# A nanobody against a coil containing protein

The starting design is a nanobody that lies across helices, strands and a loop of its target, a coil containing protein.

Target: MGVSIKKAHKKQPLTVSARPRPNIRTQVTREHSNMRGERVEQVLKDVNQPVEIPDKEYTQPVANVGFNCRMTKNLGDFNSLQVGVSLHLPCYVNEIDETYNLAKEFVESKLNETLDEYADITPEDFEE

Starting binder: EVQLVESGGGLVQAGGSLRLSCVASGIGAKVYYMAWYRQPPGNERDWVATIIPSSTDYADSVKGRFTVSRDNAKNTLYLQMNSLEPEDTATYYCWDALRDIWGQGTLVTVSS

Folding the sequences together gives this model.
């Protein structure tokens, strides 16, 4: 039996310098007042995940659709939690509306999921 | 949370066909930016096919034999595998590119 190792070539993630890549960013920050009454931000999470998919040969002009959403949750005692999610997706120009709706649904779902991760957080969880 | 579950694997004779399914469940689960990978016994996971809203793409080794498709109403991704060869023997996985999550895999064994 001949050995045929059929590993699919992993296409380079970048084929043209201008090609947009799918990218997801999730940010969570706490905003509070310090002892001098100044509003201060504390980063609790900042995850930036480029989406690794095999390169694809495009046959039509490519656009990049972006969607981001932020939500503020009041924690009380002059504390708030800001949650932000953003997503960028490449698509053909005639697919912008469909791609936008997809991105919107994904970002809204991810934002709610992230809020649930911090559902029980209180001002007492921070050392100040 | 989103989960992916593959099914449809099994034992098949060379030259035969199988159709694999990958069902996405959970709030916001969609099968728009998806791929199939496979892991032959004792080897690393290899890319097989990608499906995005606008198009599909395939590894050279499966072009013309495999077809990826989806049913958005059922949140289900399919891989139709025709003209199977013993070299196609592997555990097949679906992958959600946006969430970076994998299914558990379904074993395909192609015998001569």
């Amino acid at each position: 039996m001949g050995v045929s190792i059929k590993k699919a070539h992993k296409k380079q993630p970048l084929t043209v310098s201008a090609r947009p890549r799918p990218n997801i960013r999730t940010q969570v920050t706490r905003e509070h007042s310090n002892m001098r009454g100044e509003r201060v931000e504390q980063v609790l999470k900042d995850v930036n995940q480029p989406v690794e998919i095999p390169d694809k040969e495009y046959t039509q002009p490519v656009a990049n659709v972006g969607f981001n959403c932020r939500m503020t949750k009041n924690l009380g005692d002059f504390n708030s939690l800001q949650v932000g999610v953003s997503l960028h997706l490449p698509c053909y120009v005639n697919e912008i509306d469909e791609t936008y709706n997809l991105a919107k649904e994904f970002v809204e779902s991810k934002l709610n999921e992230t809020l649930d991760e911090y559902a029980d957080i209180t001002p007492e969880d921070f050392e100040e | 949370e989103v989960q992916l579950v593959e099914s449809g694997g099994g034992l098949v004779q060379a030259g035969g066909s199988l159709r694999l399914s990958c069902v996405a469940s959970g709030i916001g689960a969609k099968v728009y930016y998806m791929a199939w990978y496979r892991q032959p016994p004792g080897n690393e996971r290899d890319w097989v096919a990608t499906i995005i809203p606008s198009s599909t793409d395939y590894a050279d080794s499966v072009k013309g034999r495999f077809t990826v498709s989806r049913d958005n109403a059922k949140n289900t991704l399919y891989l139709q595998m025709n003209s199977l060869e013993p070299e196609d023997t592997a555990t097949y996985y679906c992958w959600d590119a946006l969430r970076d999550i994998w299914g558990q895999g379904t074993l395909v064994t192609v015998s001569s």

Nothing here is measured: structures and outcomes alike are computed. Numbering is sequential along each chain, and all swaps are in the binder.

In CDR1, Lys30 forms a salt bridge with target Glu105, Tyr32 meets target Leu102, and Tyr33 rests on target Leu89 and Leu102 while hydrogen bonding to the Pro90 backbone. CDR2's Ser54 touches target Tyr92, CDR3's Leu98 and Arg99 lean on target Phe106, and framework Trp47 covers target Pro54.

## The hydrophobic face and its surroundings

Q: After swapping Tyr33 to Arg and Ser54 to Asp, does the binder attach better?

A: No, it is predicted to attach far less well. No reliable pose emerges. Charge probably suits the target leucines beneath Tyr33 poorly, though either swap could be responsible.

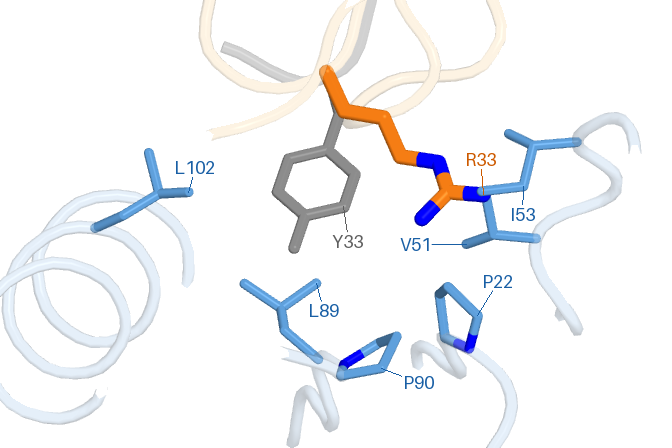
Tyr33 to Arg on the earlier pose near target Leu89 and Leu102, with the old side chain gray, the new orange and target residues blue. Only one of the repeated predictions is pictured each time, with dashes for its possible hydrogen bonds; the description keeps to bonds found in a majority of the models.

Q: Does swapping Tyr32 to Asp and Asp57 to Thr reduce binding?

A: Yes, predicted binding falls sharply. Tyr32 lies on target Leu102 and Asp57 grazes target Asp55 and Lys56, but their replacements cannot be placed reliably. A carboxylate beside leucine is one plausible cost.

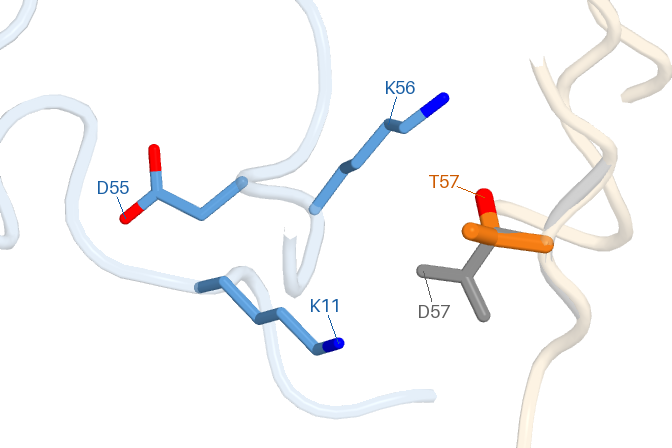
Asp57 to Thr on the earlier pose, near target Asp55 and Lys56.

Q: Would Leu98 to Tyr count as affinity-maturing?

A: No, it greatly erodes predicted affinity. Leucine fits against target Ile24 and Phe106, while the variant finds no convincing pose. Tyrosine may be too bulky here.

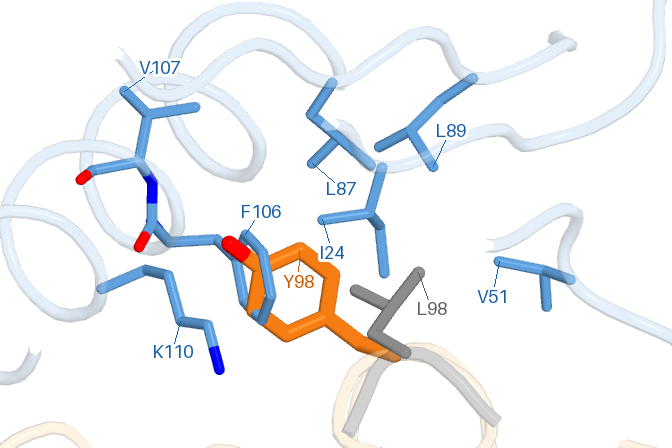
Leu98 to Tyr on the earlier pose, near target Ile24 and Phe106.

## Along the target loop from Val51 to Lys56

Q: What does Ala97 to Leu do to complex formation?

A: Complex formation is predicted to be favoured, and this variant becomes the working design. Alanine skims target Val51 and Ile53, and leucine only skims Val51 and Glu52. The benefit may be indirect: the pose shifts, bringing binder Ile52 onto target Pro54 and binder Asp57 onto target Pro54 and Lys56.

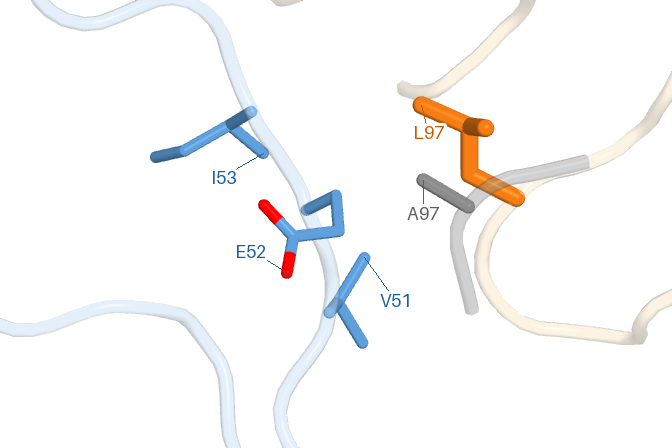
Ala97 to Leu beside target Val51, Glu52 and Ile53.

Q: Is binding enhanced by Ser55 to Met?

A: No, predicted binding is essentially unaltered, so serine stays. Methionine settles on target Pro54, Lys56 and Tyr58, where serine merely brushes the first two. Binder Asp57 loses its salt bridge to target Lys56, perhaps cancelling the gain.

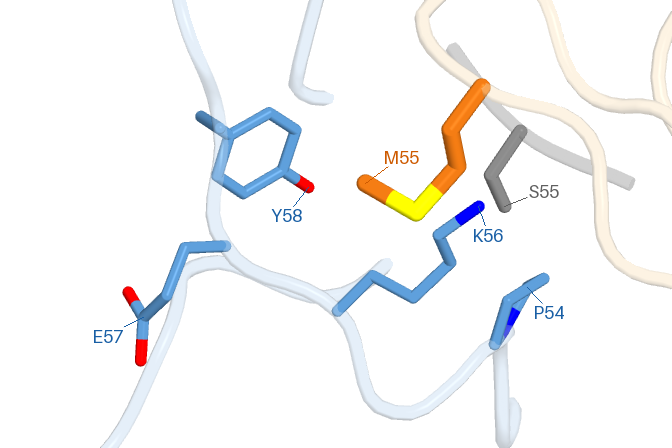
Ser55 to Met beside target Pro54, Lys56 and Tyr58.

Q: Is Thr56 to Ile positive, negative or null for affinity?

A: Negative, by prediction. Threonine grazes target Lys56, while isoleucine finds no lasting partner. The pose shifts: binder Trp47 gains target Pro54, but binder Tyr33 and Ile52 leave target Ile53 and Pro54 respectively, which may explain the decline.

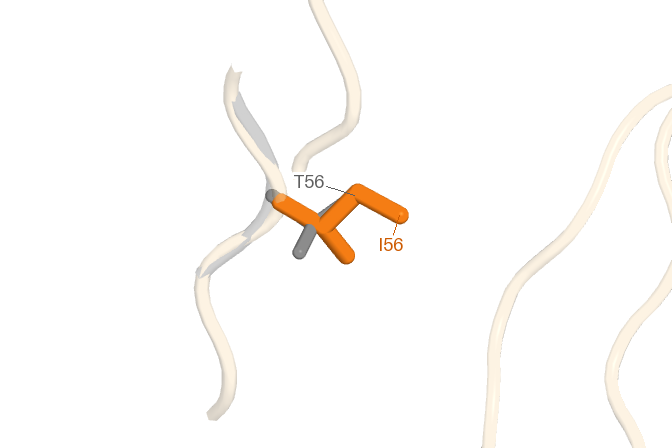
Thr56 to Ile, with the old binder laid onto the new pose.

Q: After swapping Pro53 to Leu and Asp57 to Tyr, does the binder attach better?

A: Yes, it is predicted to attach better, and both swaps are kept. Leucine presses on target Glu95, which proline hardly reaches, and the shifted pose gives binder Ser54 a backbone hydrogen bond to that glutamate. Tyrosine gives up the salt bridge but stays against target Pro54 and Lys56, whose hydrocarbon portions may suit a ring. Neither swap can be credited alone.

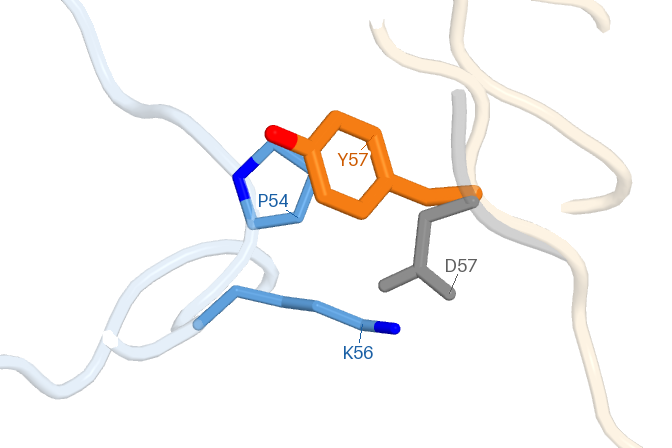
Asp57 to Tyr near target Pro54 and Lys56, with the old binder laid onto the new pose.

## Between the target's helix and loop

Q: Does swapping Tyr33 to Ile, Tyr57 to His and Leu97 to Thr reduce binding?

A: Yes, it reduces predicted binding. In a shifted pose, Ile33 keeps the target leucines and trades target Pro22 for Ile53. His57 holds target Lys56 but loses Pro54, and position 97 remains peripheral. Binder Ser54 also loses its hydrogen bond, so the cost may be shared.

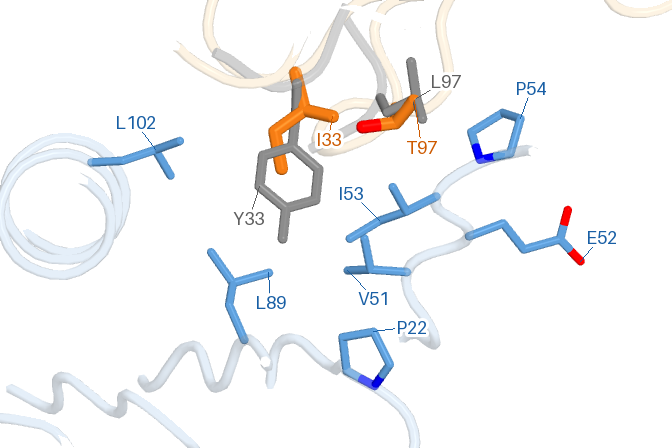
Tyr33 to Ile and Leu97 to Thr near target Glu52, Ile53, Leu89 and Leu102.

Q: Would Lys30 to Gly, Tyr57 to Asp and Leu97 to Ala together mature affinity?

A: No, they erode modelled affinity. The pose shifts, Gly30 gives up lysine's hold on target Leu102 and Glu105, and Asp57 leaves target Pro54 and Lys56. Position 97 touches lightly either way. The smaller side chains probably cover too little surface.

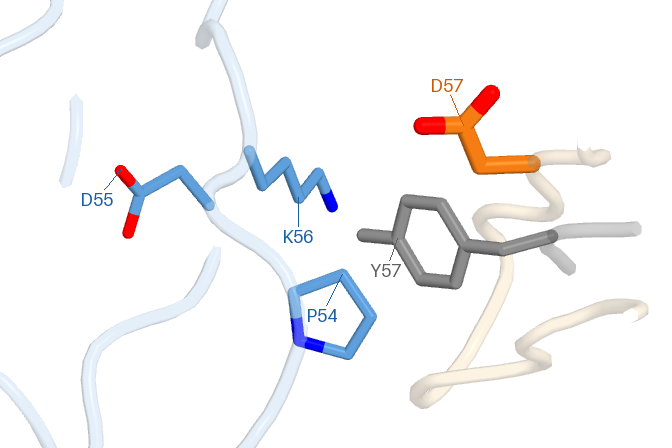
Tyr57 to Asp beside target Pro54, Asp55 and Lys56.

Q: What do Tyr33 to Thr and Ser55 to Gly do to complex formation?

A: It is predicted to be strongly disfavoured, with no dependable pose. Tyr33 spans target Pro22, Leu89 and Leu102, whereas Ser55 only brushes target Tyr92, making the missing ring the likelier cause.

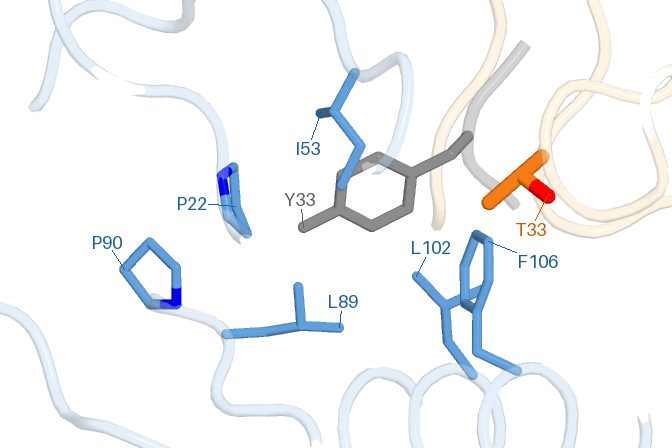
Tyr33 to Thr near target Pro22, Leu89 and Leu102.

Q: Is binding enhanced by Gly28 to Ile, Ile52 to Phe and Asp100 to Gln?

A: Yes, predicted binding is enhanced, and all three join the working design. As the pose shifts, Ile28 rests on target Glu105, which glycine scarcely touches. Phe52 keeps target Ile53 and adds Pro22 and Pro90, natural partners for an aromatic ring. Gln100 exchanges a faint contact with target Lys6 for a hydrogen bond to the target's Pro50 backbone. Any of these could contribute.

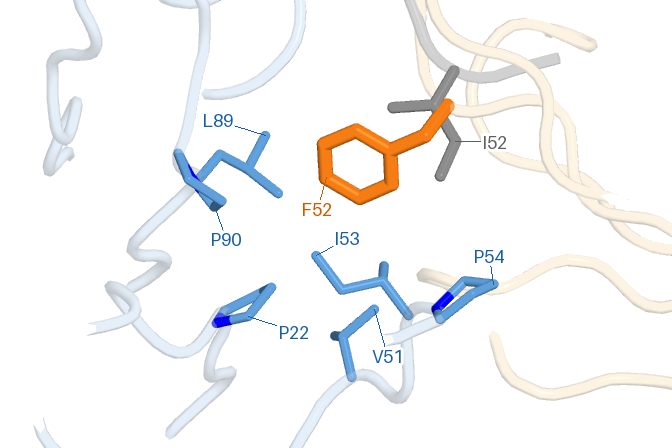
Ile52 to Phe among target Pro22, Ile53 and Pro90.

## Around target Leu102 and Phe106

Q: Is Tyr32 to Leu positive, negative or null for affinity?

A: Strongly negative, as computed. Leucine keeps target Leu102 and adds Glu98, so the contacts do not explain the drop.

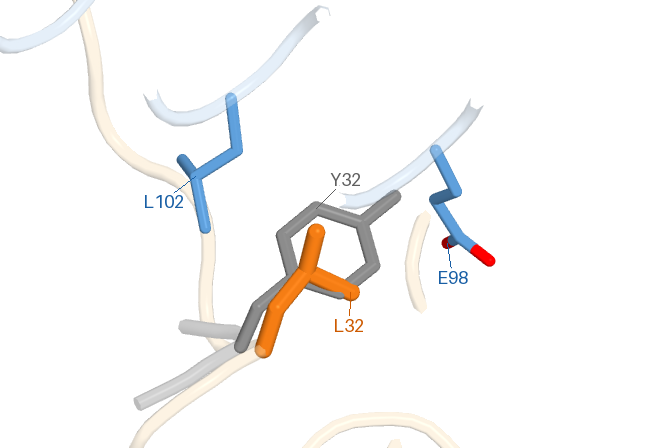
Tyr32 to Leu beside target Glu98 and Leu102.

Q: After swapping Leu98 to Phe, does the binder attach better?

A: No, it is expected to attach far less well. The ring keeps target Val51 and Phe106 and trades Leu87 for Ile24 and Leu89. Binder Phe52 loses target Pro90, Leu53 loses target Glu98, and Gln100 moves its hydrogen bond to target Gln49. Together with the tyrosine result, this suggests that a ring fits poorly here.

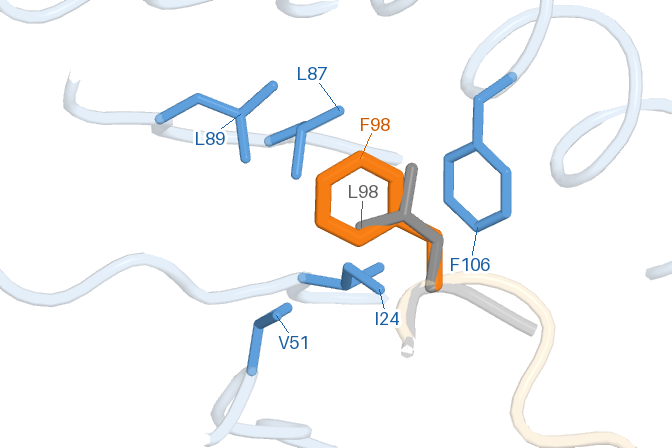
Leu98 to Phe among target Ile24, Val51, Leu87 and Phe106.

Q: Does swapping Tyr33 to Leu, Ser55 to Ala and Leu98 to Thr reduce binding?

A: Yes, predicted binding drops steeply, and the binder sits differently. Leu33 loses target Leu89 despite finding other partners, Ala55 moves from near target Tyr92 to Lys56, and Thr98 loses target Val51 and Leu87. Shrinking two hydrophobic anchors may unseat the interface.

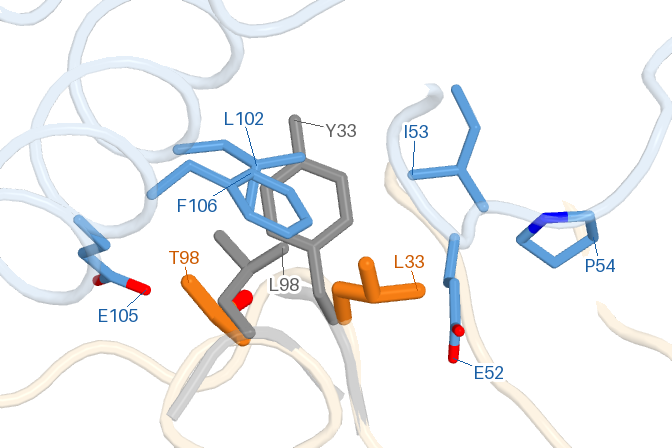
Tyr33 to Leu and Leu98 to Thr near target Leu102 and Phe106, with the old binder laid onto the new pose.

## The target's prolines and charged rim

Q: Would Lys30 to Gly with Tyr57 to Asp count as affinity-maturing?

A: No, the pair severely erodes predicted affinity. Glycine forfeits the salt bridge to target Glu105, and aspartate keeps target Lys56 but loses Pro54. Both losses plausibly matter, even with binder Leu97 retained this time.

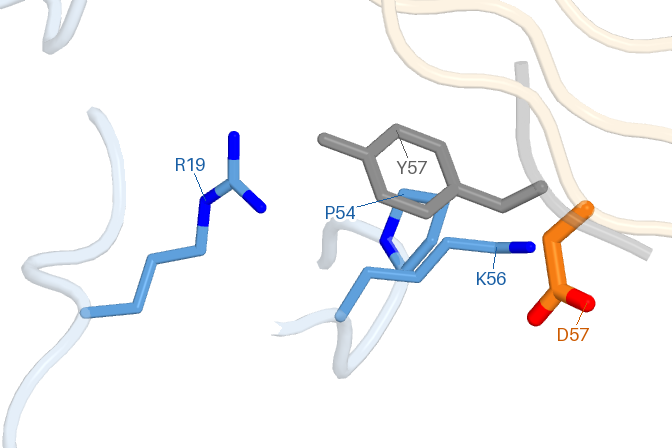
Tyr57 to Asp near target Arg19, Pro54 and Lys56.

Q: What do Tyr33 to Phe, Tyr57 to Phe and Gln100 to Tyr do to complex formation?

A: They are predicted to leave it about the same, and the working design stands. Both phenylalanines keep the tyrosines' partners, with Phe57 adding target Ile53. Tyr100 preserves the bond to target Pro50 and adds Gln49. The rings at 33 and 57 seem to matter more than their hydroxyls.

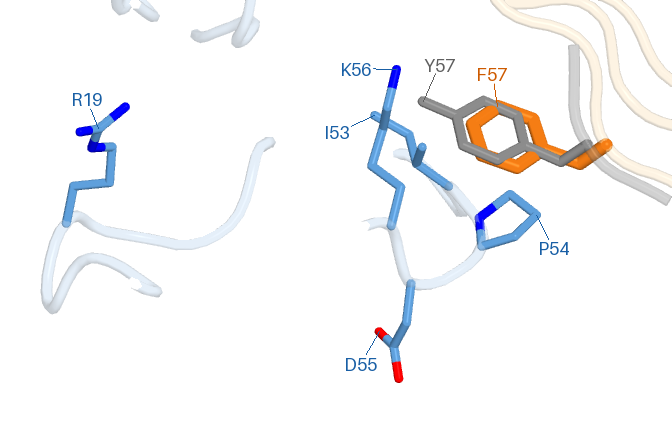
Tyr57 to Phe beside target Ile53, Pro54 and Lys56.

Q: Is binding enhanced by Phe52 to Pro?

A: No, predicted binding is greatly diminished. Phenylalanine bridges target Pro22, Ile53 and Pro90, whereas proline makes no persistent contact. It probably leaves this patch uncovered and may also distort CDR2.

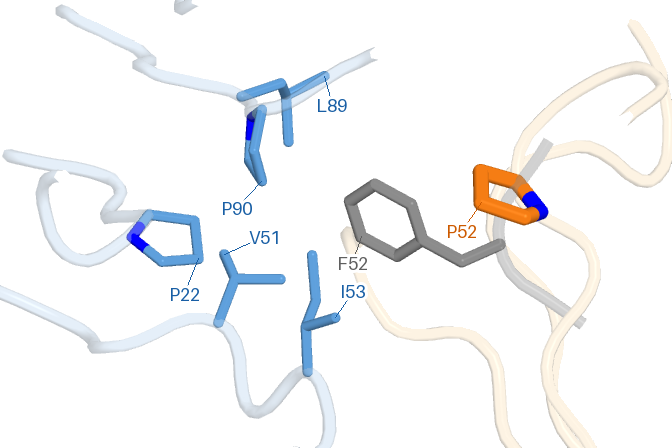
Phe52 to Pro near target Pro22, Ile53 and Pro90.

## The whole interface

The best design carries Gly28 to Ile, Ile52 to Phe, Pro53 to Leu, Asp57 to Tyr, Ala97 to Leu and Asp100 to Gln. It is predicted to bind far better than the start, through a confidently modelled interface.

Final binder: EVQLVESGGGLVQAGGSLRLSCVASGIIAKVYYMAWYRQPPGNERDWVATIFLSSTYYADSVKGRFTVSRDNAKNTLYLQMNSLEPEDTATYYCWDLLRQIWGQGTLVTVSS

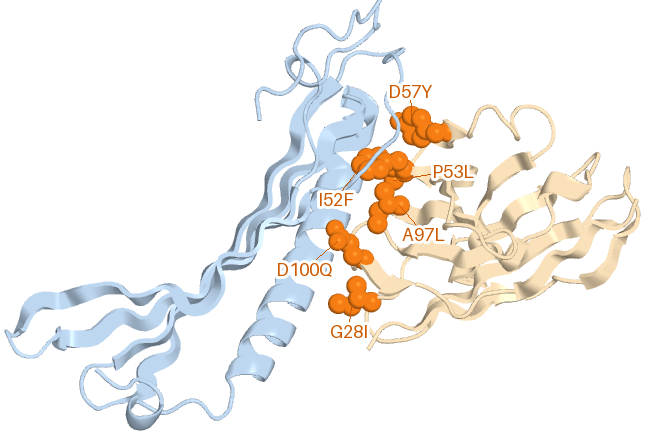
The final complex, with the target pale blue, the binder pale orange and side chains that differ from the start as orange spheres.

The predictions favour a closely fitted hydrophobic centre. That means aromatic rings at binder positions 32 and 33 over target Leu102, at 52 against target Pro22, Ile53 and Pro90, and at 57 along target Pro54 and Lys56. Position 98, facing target Val51, Leu87 and Phe106, prefers leucine to either ring tried.

Around this centre, they favour binder Leu97 beside target Val51. Support for Ile28 and Lys30 at target Glu105, Leu53 at target Glu95, and a hydrogen bond donor at 100 facing target Pro50 is less direct, because it comes from combined swaps.

The predictions argue against charged or smaller side chains at binder positions 32 and 33, rings at 98, proline at 52, isoleucine at 56, and trimming 30 and 57 together. Added contacts alone do not ensure better predicted binding, especially when they displace existing ones.